# Reading a nanobody interface on a Flavobacteriaceae MORN repeat protein

The target was a MORN repeat protein from Flavobacteriaceae, or possibly one domain of it: MKYCKIPTLLIALLSLYFSIAQEANQIKSKNYCTEIGRFDLLIDNDEVAGAYYLAHKNALGGVWGRLEGKTMRGRWHDADGKGDIIITFNEDFSFFTADYRSEDEPEKWYKDSWHGSLRPNDSTTFDFDGKTYRCE

The starting binder was a nanobody (VHH) of 120 residues: EVQLVESGGGLVQPGGSLTLSCAASGFTVSSYIMAWYRQAPGKKRELVAGISKSGSTVYDDSVKGRFTISRDNAKNSVYLQMNSLRAEDTAVYYCARRAAPPGHDFRKVWGQGTLVTVSS

Here is the predicted structure of the unmutated complex.
Amino acid sequence: MKYCKIPTLLIALLSLYFSIAQEANQIKSKNYCTEIGRFDLLIDNDEVAGAYYLAHKNALGGVWGRLEGKTMRGRWHDADGKGDIIITFNEDFSFFTADYRSEDEPEKWYKDSWHGSLRPNDSTTFDFDGKTYRCE
Amino acid sequence: EVQLVESGGGLVQPGGSLTLSCAASGFTVSSYIMAWYRQAPGKKRELVAGISKSGSTVYDDSVKGRFTISRDNAKNSVYLQMNSLRAEDTAVYYCARRAAPPGHDFRKVWGQGTLVTVSS
């Protein structure tokens, strides 16, 4: 009677390869409540694409950037303008702060000027710094 | 110029199905993250589904198992198959390009929308 151990090792290697490929290819979504409403993120590896609603123009604004660790560096653009943005996430991505500047004021960074908390399933509000914001 | 045109919306009964289409011009859809958003009456626009450059997909929990995002690179188009529709799915649906290189006009990354009404 002859037993071959190669198929068992090959199965284990294929399972590891599949797990690695799935992790590397999975796009993620994270939805935040902010001072101005919802901010919806799509994260594809290190590429971040975000959307927020600009109520006074009845239009969406956008964020695009690259994530390194817990910091996204990129651009924002909406109906009012465009510029640079840095979004810094906490350890579990449940909260972020952001710094931004407008191309119209390239010398001025608005530091710690925008915040977001990961949206719970049923919540239409979030509390930050003693204030309650709506994010429906 | 960059253009996104949604179509396929309409009136449908609960439990019904619709397929939304998004025809893109001025760029290649497979080079960008593409997404569907929706805006219900009196609510802000929200993410419904996304598709990565490699074809990986993600869905809002409210539509998982009922909606499917897909892409046809030969037609430069993105689709949203909506099954088991509910009244709460009533909204204007928007196709969006979700990553733009520096220097592009970000105002052209959204379509005009297509209305879906789910009502008996």

The site lay mostly on the target's β-strands, where hydrophobic Ile27, Leu42, Leu60 and Trp64 mixed with acidic Asp40, Asp44 and Glu47. The nanobody met it with its framework and all three variable loops, CDR1 to CDR3. Residues are numbered sequentially along each chain, without an antibody numbering scheme.

Nothing was tested at the bench: structures and effects on binding alike were a model's predictions. Each mutant was made from, and compared with, the best design so far, called the template.

## CDR2 and the target's Ile27 and Glu47

The Lys53→Asn/His104→Thr mutant scored far below the starting template. Lys53 in CDR2 had formed a salt bridge with target Glu47, whereas His104 in CDR3 had only grazed target His77. Neutral asparagine cannot replace a charge pair, which made it the likelier cause, but the model could not place the mutant reliably enough to show new contacts.

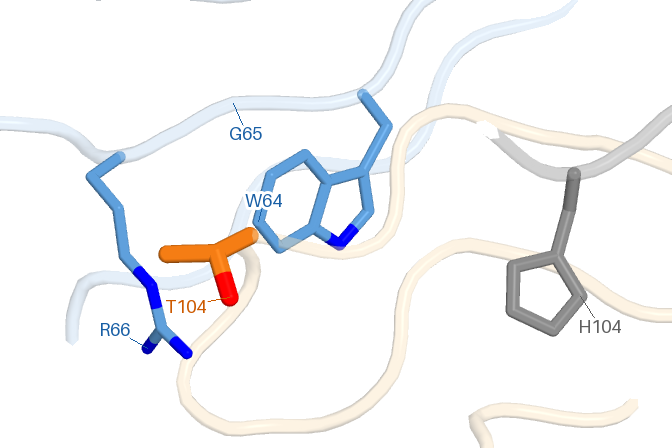
His104→Thr overlaid on the template pose, with the old side chain gray, the new one orange, and target Trp64, Gly65 and Arg66 blue. Throughout, dashed lines are the polar contacts of just the one model drawn; a bond that most other predictions lack is treated as absent in the text.

Gly50→Tyr/Ser56→Phe was much less likely to bind, by the model, and had no dependable pose. In CDR2, Gly50 had lacked a steady contact, while Ser56 had hydrogen-bonded to the backbone of target Asn25 and Ile27. Phenylalanine has no hydroxyl for such bonds, and either new ring may have crowded the interface.

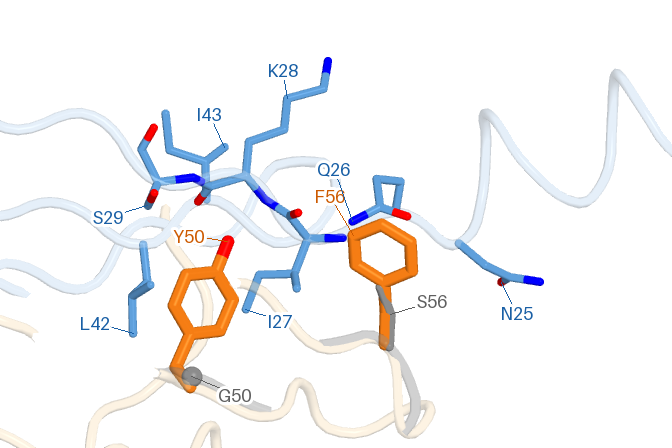
Gly50→Tyr/Ser56→Phe overlaid on the template pose, near target Asn25, Ile27 and Leu42.

With Ala35→Ile/Ser52→Phe, the design scored far below the template. Ala35 in CDR1 had just reached target Leu42, and Ser52 in CDR2 had rested against target Ile27 and Asp44. No convincing complex emerged, perhaps because these spaces could not accommodate much larger side chains.

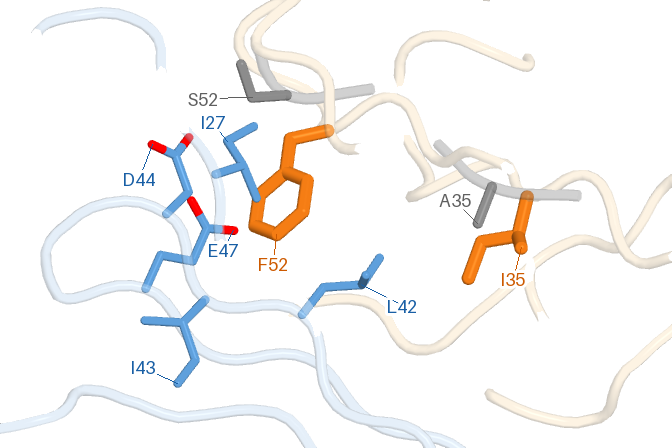
Ala35→Ile/Ser52→Phe beside target Ile27, Leu42 and Asp44.

## The target's Trp64 and Ser29

Ala100→Gln/His104→Asp, both in CDR3, scored above the template and took its place. Gln100 brushed target Trp64, as alanine had, and also Glu47, while Asp104 gave up histidine's faint contact with target His77. Nearby, binder Pro101 settled against target Trp64 and binder Ala99 eased away from target Glu47. The loop may have seated differently, but these contacts did not clearly explain the gain.

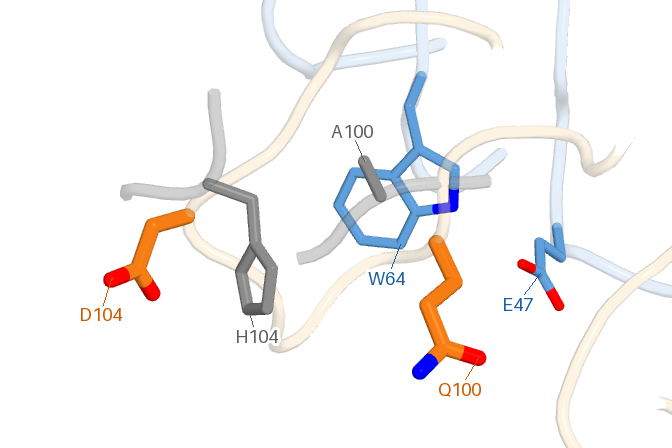
Ala100→Gln/His104→Asp with target Glu47 and Trp64.

By the model, Val58→Thr/Arg107→Asp was more likely to bind, and both edits were carried forward. Threonine resembles valine in shape but carries a hydroxyl. In CDR2, Thr58 kept the packing against target Ile27, Lys28 and Ser29 and added hydrogen bonds to Ser29's backbone and side chain. In CDR3, Asp107 lost arginine's light touch on target His77. Hydrogen bonds also appeared from binder Lys44 to the target's Ile36 backbone and from binder Asp60 to target Asn31, so the hydroxyl was only one plausible contributor.

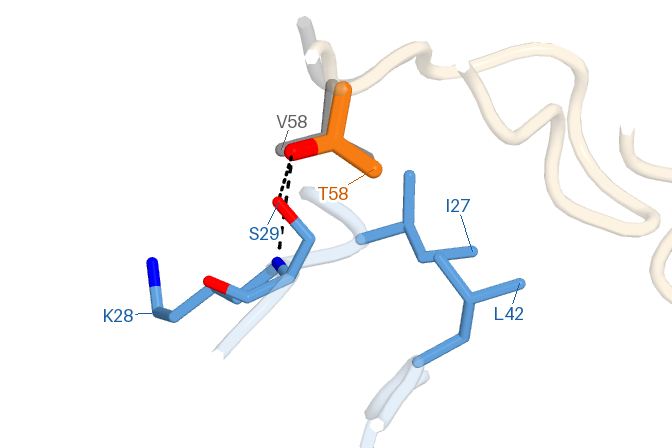
Val58→Thr beside target Ile27, Lys28 and Ser29.

Ala99→Gly/Asp104→Gly scored about level with the template, which was retained. Binder Gly99, like alanine, only skimmed target Glu47 and Trp64, and it grazed Ala49 too. Binder Asp104 had by now formed a salt bridge with target Lys82, which glycine lost. That bridge was apparently dispensable, or was offset by changes such as binder Ser52 packing against target Asp44.

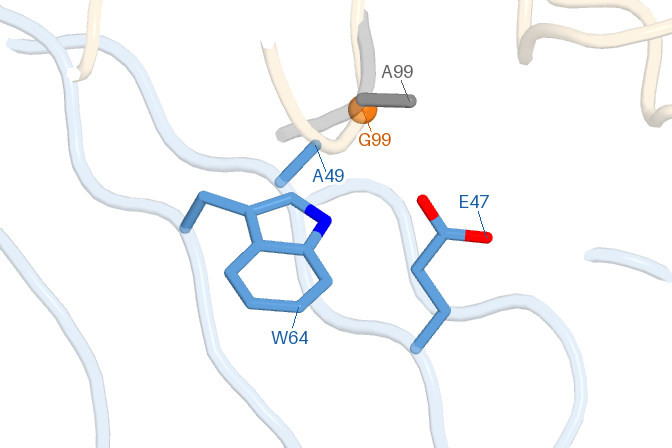
Ala99→Gly near target Glu47, Ala49 and Trp64.

## Around the target's Leu42 and Glu47

The model rated Lys53→Arg/Arg98→Leu much less likely to bind. Binder Arg53 preserved the salt bridge to target Glu47 but came close to the like charge of target Arg66. In CDR3, Leu98 lay against target Leu42 and lost arginine's hydrogen bond to the target's Gly50 backbone. Binder Ser56 also lost its bond to the target's Ile27 backbone. Repulsion, missing polar contacts or both could have been responsible.

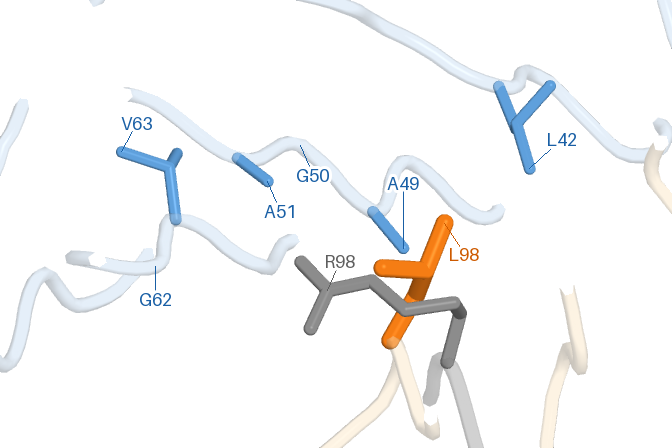
Arg98→Leu among target Leu42, Ala49, Gly50 and Ala51.

Ala99→Tyr/Gln100→Gly scored far below the template. Both original CDR3 residues had made only glancing contact with target Glu47 and Trp64, so lost contacts hardly explained why the mutant could not be placed. Tyrosine may have lacked room, or glycine may have made the loop too flexible.

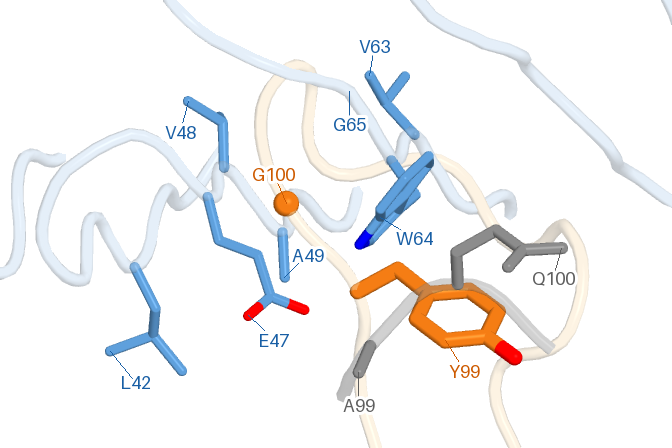
Ala99→Tyr/Gln100→Gly overlaid on the template pose, near target Glu47, Ala49 and Trp64.

For Ile33→Tyr/Asp104→Leu, predicted binding was much less likely and the pose uncertain. Ile33 in CDR1 had nestled among target Ile27, Leu42, Asp44 and Glu47, and binder Asp104 had paired with target Lys82. Since the mutant with Gly104 had lost that pair without falling behind, suspicion fell on the bulky tyrosine, although leucine could have carried its own cost.

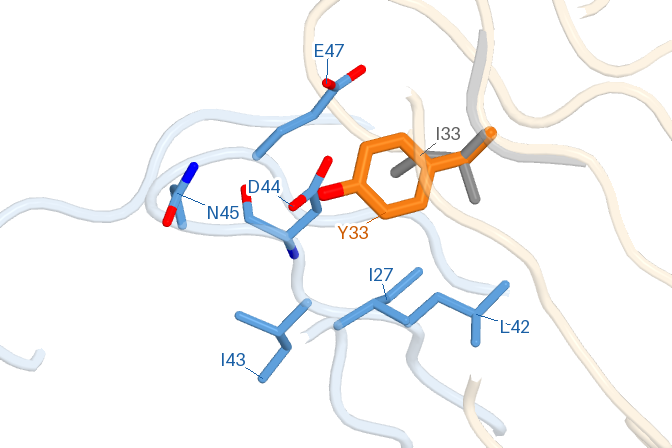
Ile33→Tyr overlaid on the template pose, among target Ile27, Leu42, Asp44 and Glu47.

Gly50→Leu/Lys53→His scored far below the template and gave no trustworthy complex. Binder Gly50 had sat just within reach of target Ile27 and Leu42, where leucine would suit the chemistry but might not fit. Histidine, shorter than lysine and mostly uncharged, was unlikely to maintain binder Lys53's salt bridge with target Glu47.

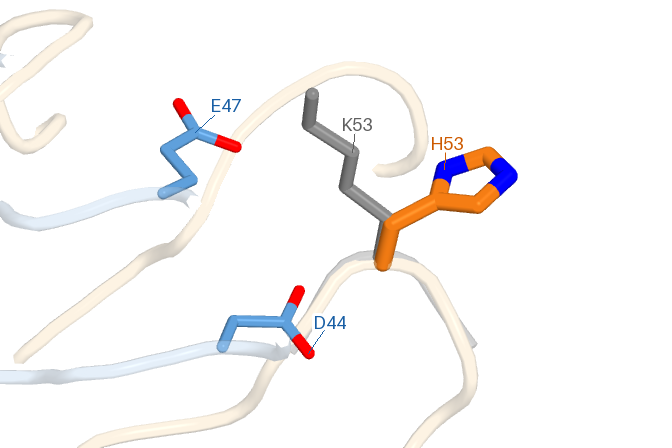
Lys53→His overlaid on the template pose, beside target Asp44 and Glu47.

## CDR3 and the target's His77

Ser54→Tyr/Phe106→Pro made binding much less likely, by the model, and left the pose unresolved. Ser54 in CDR2 had scarcely met target Asn25, but Phe106 in CDR3 had lain across target Gly61, Gly62 and His77. Proline removes that broad aromatic surface and constrains the backbone, a plausible cause that could not be separated from the added tyrosine.

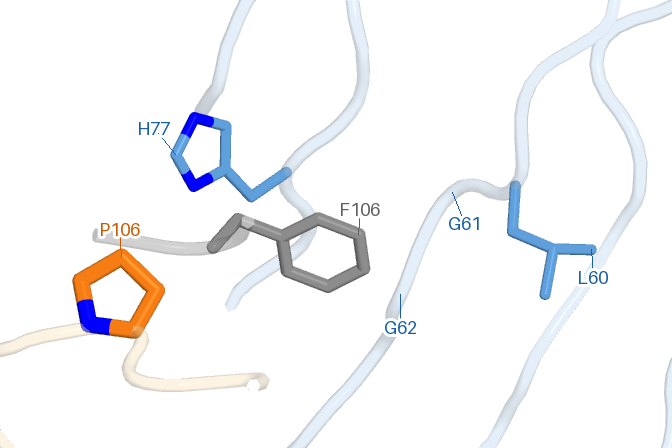
Phe106→Pro overlaid on the template pose, near target Gly61, Gly62 and His77.

Asp107→Arg/Lys108→Ser scored above the template and replaced it. Neither old CDR3 residue had held a steady contact. The restored Arg107 leaned on target His77, and the small Ser108 lightly touched target Gly62. Framework Tyr37 exchanged packing against target Ala51 for packing and hydrogen bonding with target Asp40. Opposite edits at position 107 had now each accompanied a gain, so arginine could not simply be given the credit.

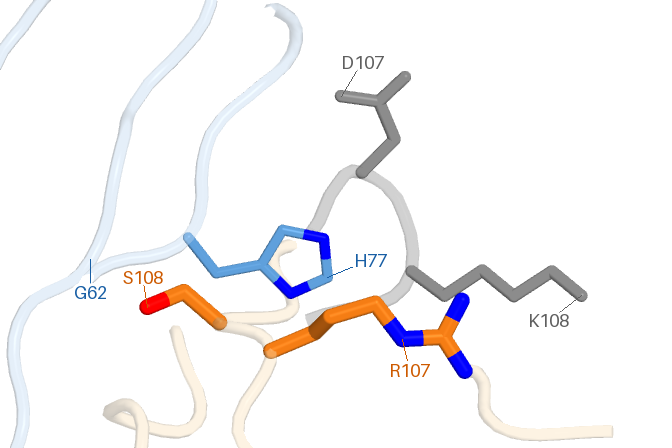
Asp107→Arg/Lys108→Ser near target Gly62 and His77, with the old binder overlaid on the new pose.

The Phe106→Arg/Arg107→Asp mutant scored far below this template. Binder Phe106 had been packing against target Arg75, Trp76 and His77, and arginine found no lasting contact there, whereas binder Asp107 still met His77. Target Asp40 also lost its hydrogen bond with binder Tyr37 and its salt bridge with binder Arg98. Because earlier templates had carried Asp107, losing the aromatic ring was the more probable cause.

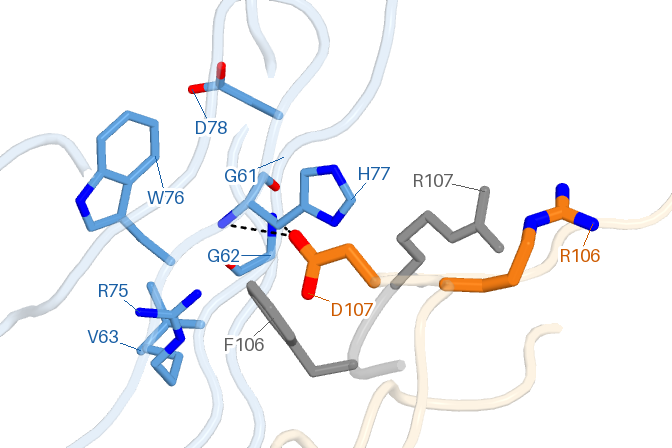
Phe106→Arg/Arg107→Asp beside target Arg75, Trp76, His77 and Asp78.

## The target's Asp40 and the hydrophobic patches

Gly50→Ala/Arg98→Tyr was less likely to bind, by the model. Binder Ala50 turned glycine's slight contact with target Leu42 into packing, but framework Leu47 lost its hold on that residue. Binder Tyr98 still covered target Leu42, Ala49 and Gly50, yet lacked arginine's salt bridge to target Asp40 and its hydrogen bonds to the Asp40 and Ala49 backbone. Packing apparently did not make up for those polar contacts.

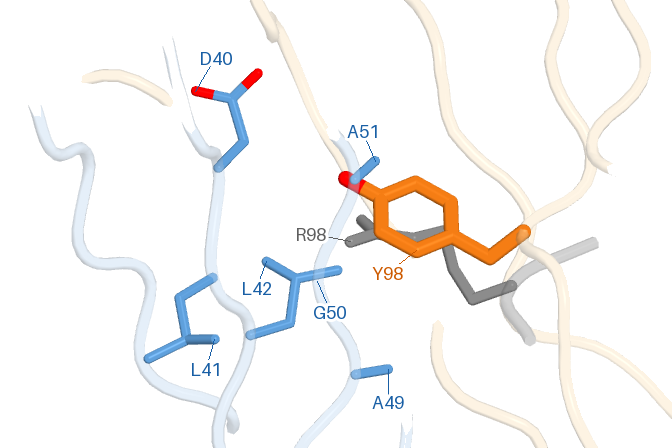
Arg98→Tyr among target Asp40, Leu42, Ala49 and Ala51.

With Ile33→Asp/Phe106→Met, the nanobody scored far below the template and could not be positioned reliably. Binder Ile33 had contacted target Ile27 and Leu42, so aspartate brought a charge to a hydrophobic patch bordered by acids. Flexible methionine may also have been a poor substitute for binder Phe106's flat ring against target Arg75, Trp76 and His77.

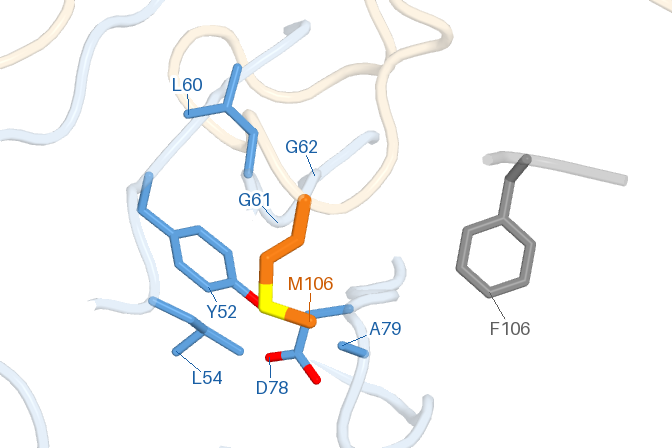
Phe106→Met overlaid on the template pose, near target Leu60, Gly61, Gly62 and Asp78.

Arg98→Lys/Pro101→Trp scored far above the template and was carried forward. Binder Lys98 gave up arginine's backbone hydrogen bonds but kept the salt bridge to target Asp40 and the packing against target Leu42, Ala49 and Gly50. Binder Trp101 retained proline's contact with target Trp64 and extended to target Arg75; an indole ring suits both aromatic and cationic neighbours.

Framework Arg45 also gained a salt bridge to target Asp40 and a hydrogen bond to the target's Ala51 backbone, while binder Thr58 lost its bond to target Ser29. The larger ring and the rearrangement around Asp40 may both have helped, as neither edit was tried alone.

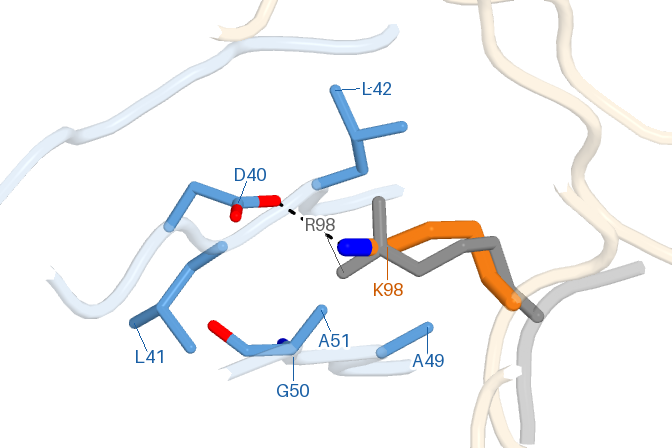
Arg98→Lys among target Asp40, Leu42, Ala49 and Gly50.

By the model, Ala35→Tyr/Gln100→Met was much less likely to bind, with no well-defined pose. Binder Ala35 had only brushed target Leu42, and binder Gln100 had rested on target Trp64. Methionine generally packs well against tryptophan, so crowding at position 35 seemed likelier, consistent with the earlier isoleucine mutant.

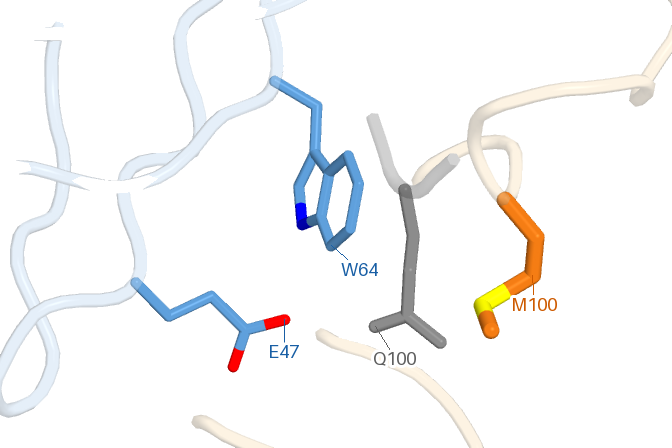
Gln100→Met beside target Glu47 and Trp64.

Gly50→Ile/Thr58→Met scored far below the template, and its contacts could not be determined. Binder Gly50 had grazed target Ile27 and Leu42, with binder Thr58 packed against the same Ile27. Every mutant enlarging position 50 had fallen behind, the alanine one least, suggesting a tight space, though the longer methionine could also have interfered.

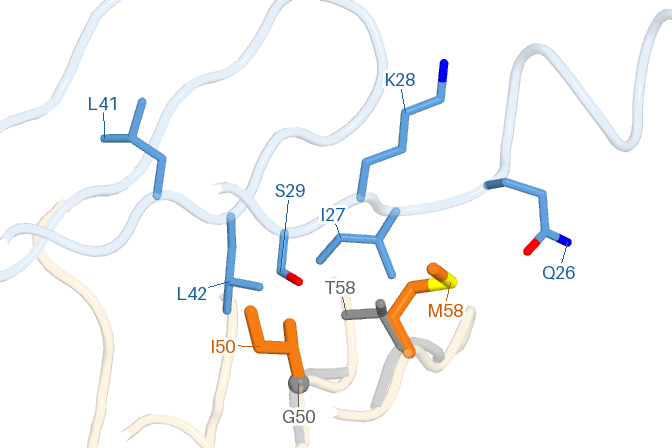
Gly50→Ile/Thr58→Met overlaid on the template pose, near target Ile27, Ser29 and Leu42.

## The whole interface

The best design was the Arg98→Lys/Pro101→Trp mutant, which scored far above the start and had a confidently predicted interface. Altogether it carried Val58→Thr/Arg98→Lys/Ala100→Gln/Pro101→Trp/His104→Asp/Lys108→Ser, with position 107 back at its original arginine.

Its sequence was: EVQLVESGGGLVQPGGSLTLSCAASGFTVSSYIMAWYRQAPGKKRELVAGISKSGSTTYDDSVKGRFTISRDNAKNSVYLQMNSLRAEDTAVYYCARKAQWPGDDFRSVWGQGTLVTVSS

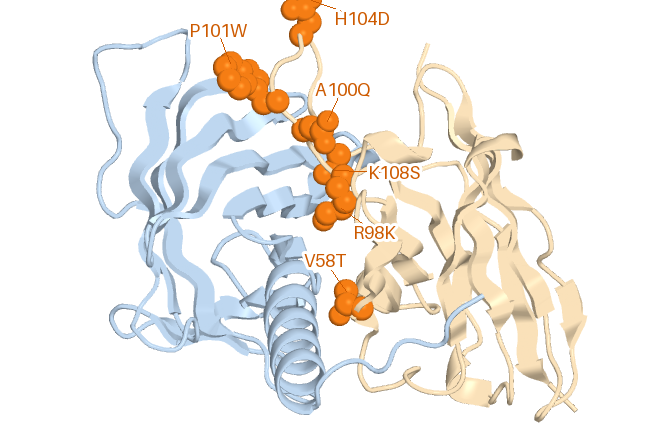
The final complex, with the target pale blue, the binder pale orange and side chains differing from the start shown as orange spheres.

Because edits came in pairs, preferences at single positions remained inferences. The predictions favored positive side chains facing the target's acids: binder Lys53 at Glu47, and binder Lys98 and Arg45 at Asp40, supported by framework Tyr37. They also favored aromatic rings in CDR3, with Trp101 against target Trp64 and Arg75, and Phe106 along target Arg75 to His77. Around target Ile27 and Leu42, the preferred binder combined hydrophobic Ile33 with small residues: Ala35, Gly50, Ser52, Ser56 and Thr58. Binder positions 104 and 107 appeared more permissive.

The predictions argued against neutral replacements at binder positions 53 and 98, removing the ring at 106, and placing an acid or a large ring at 33. They also disfavored bulk at 35, 50, 52, 56 and 99, where even a small side chain making little contact may have had no room to grow.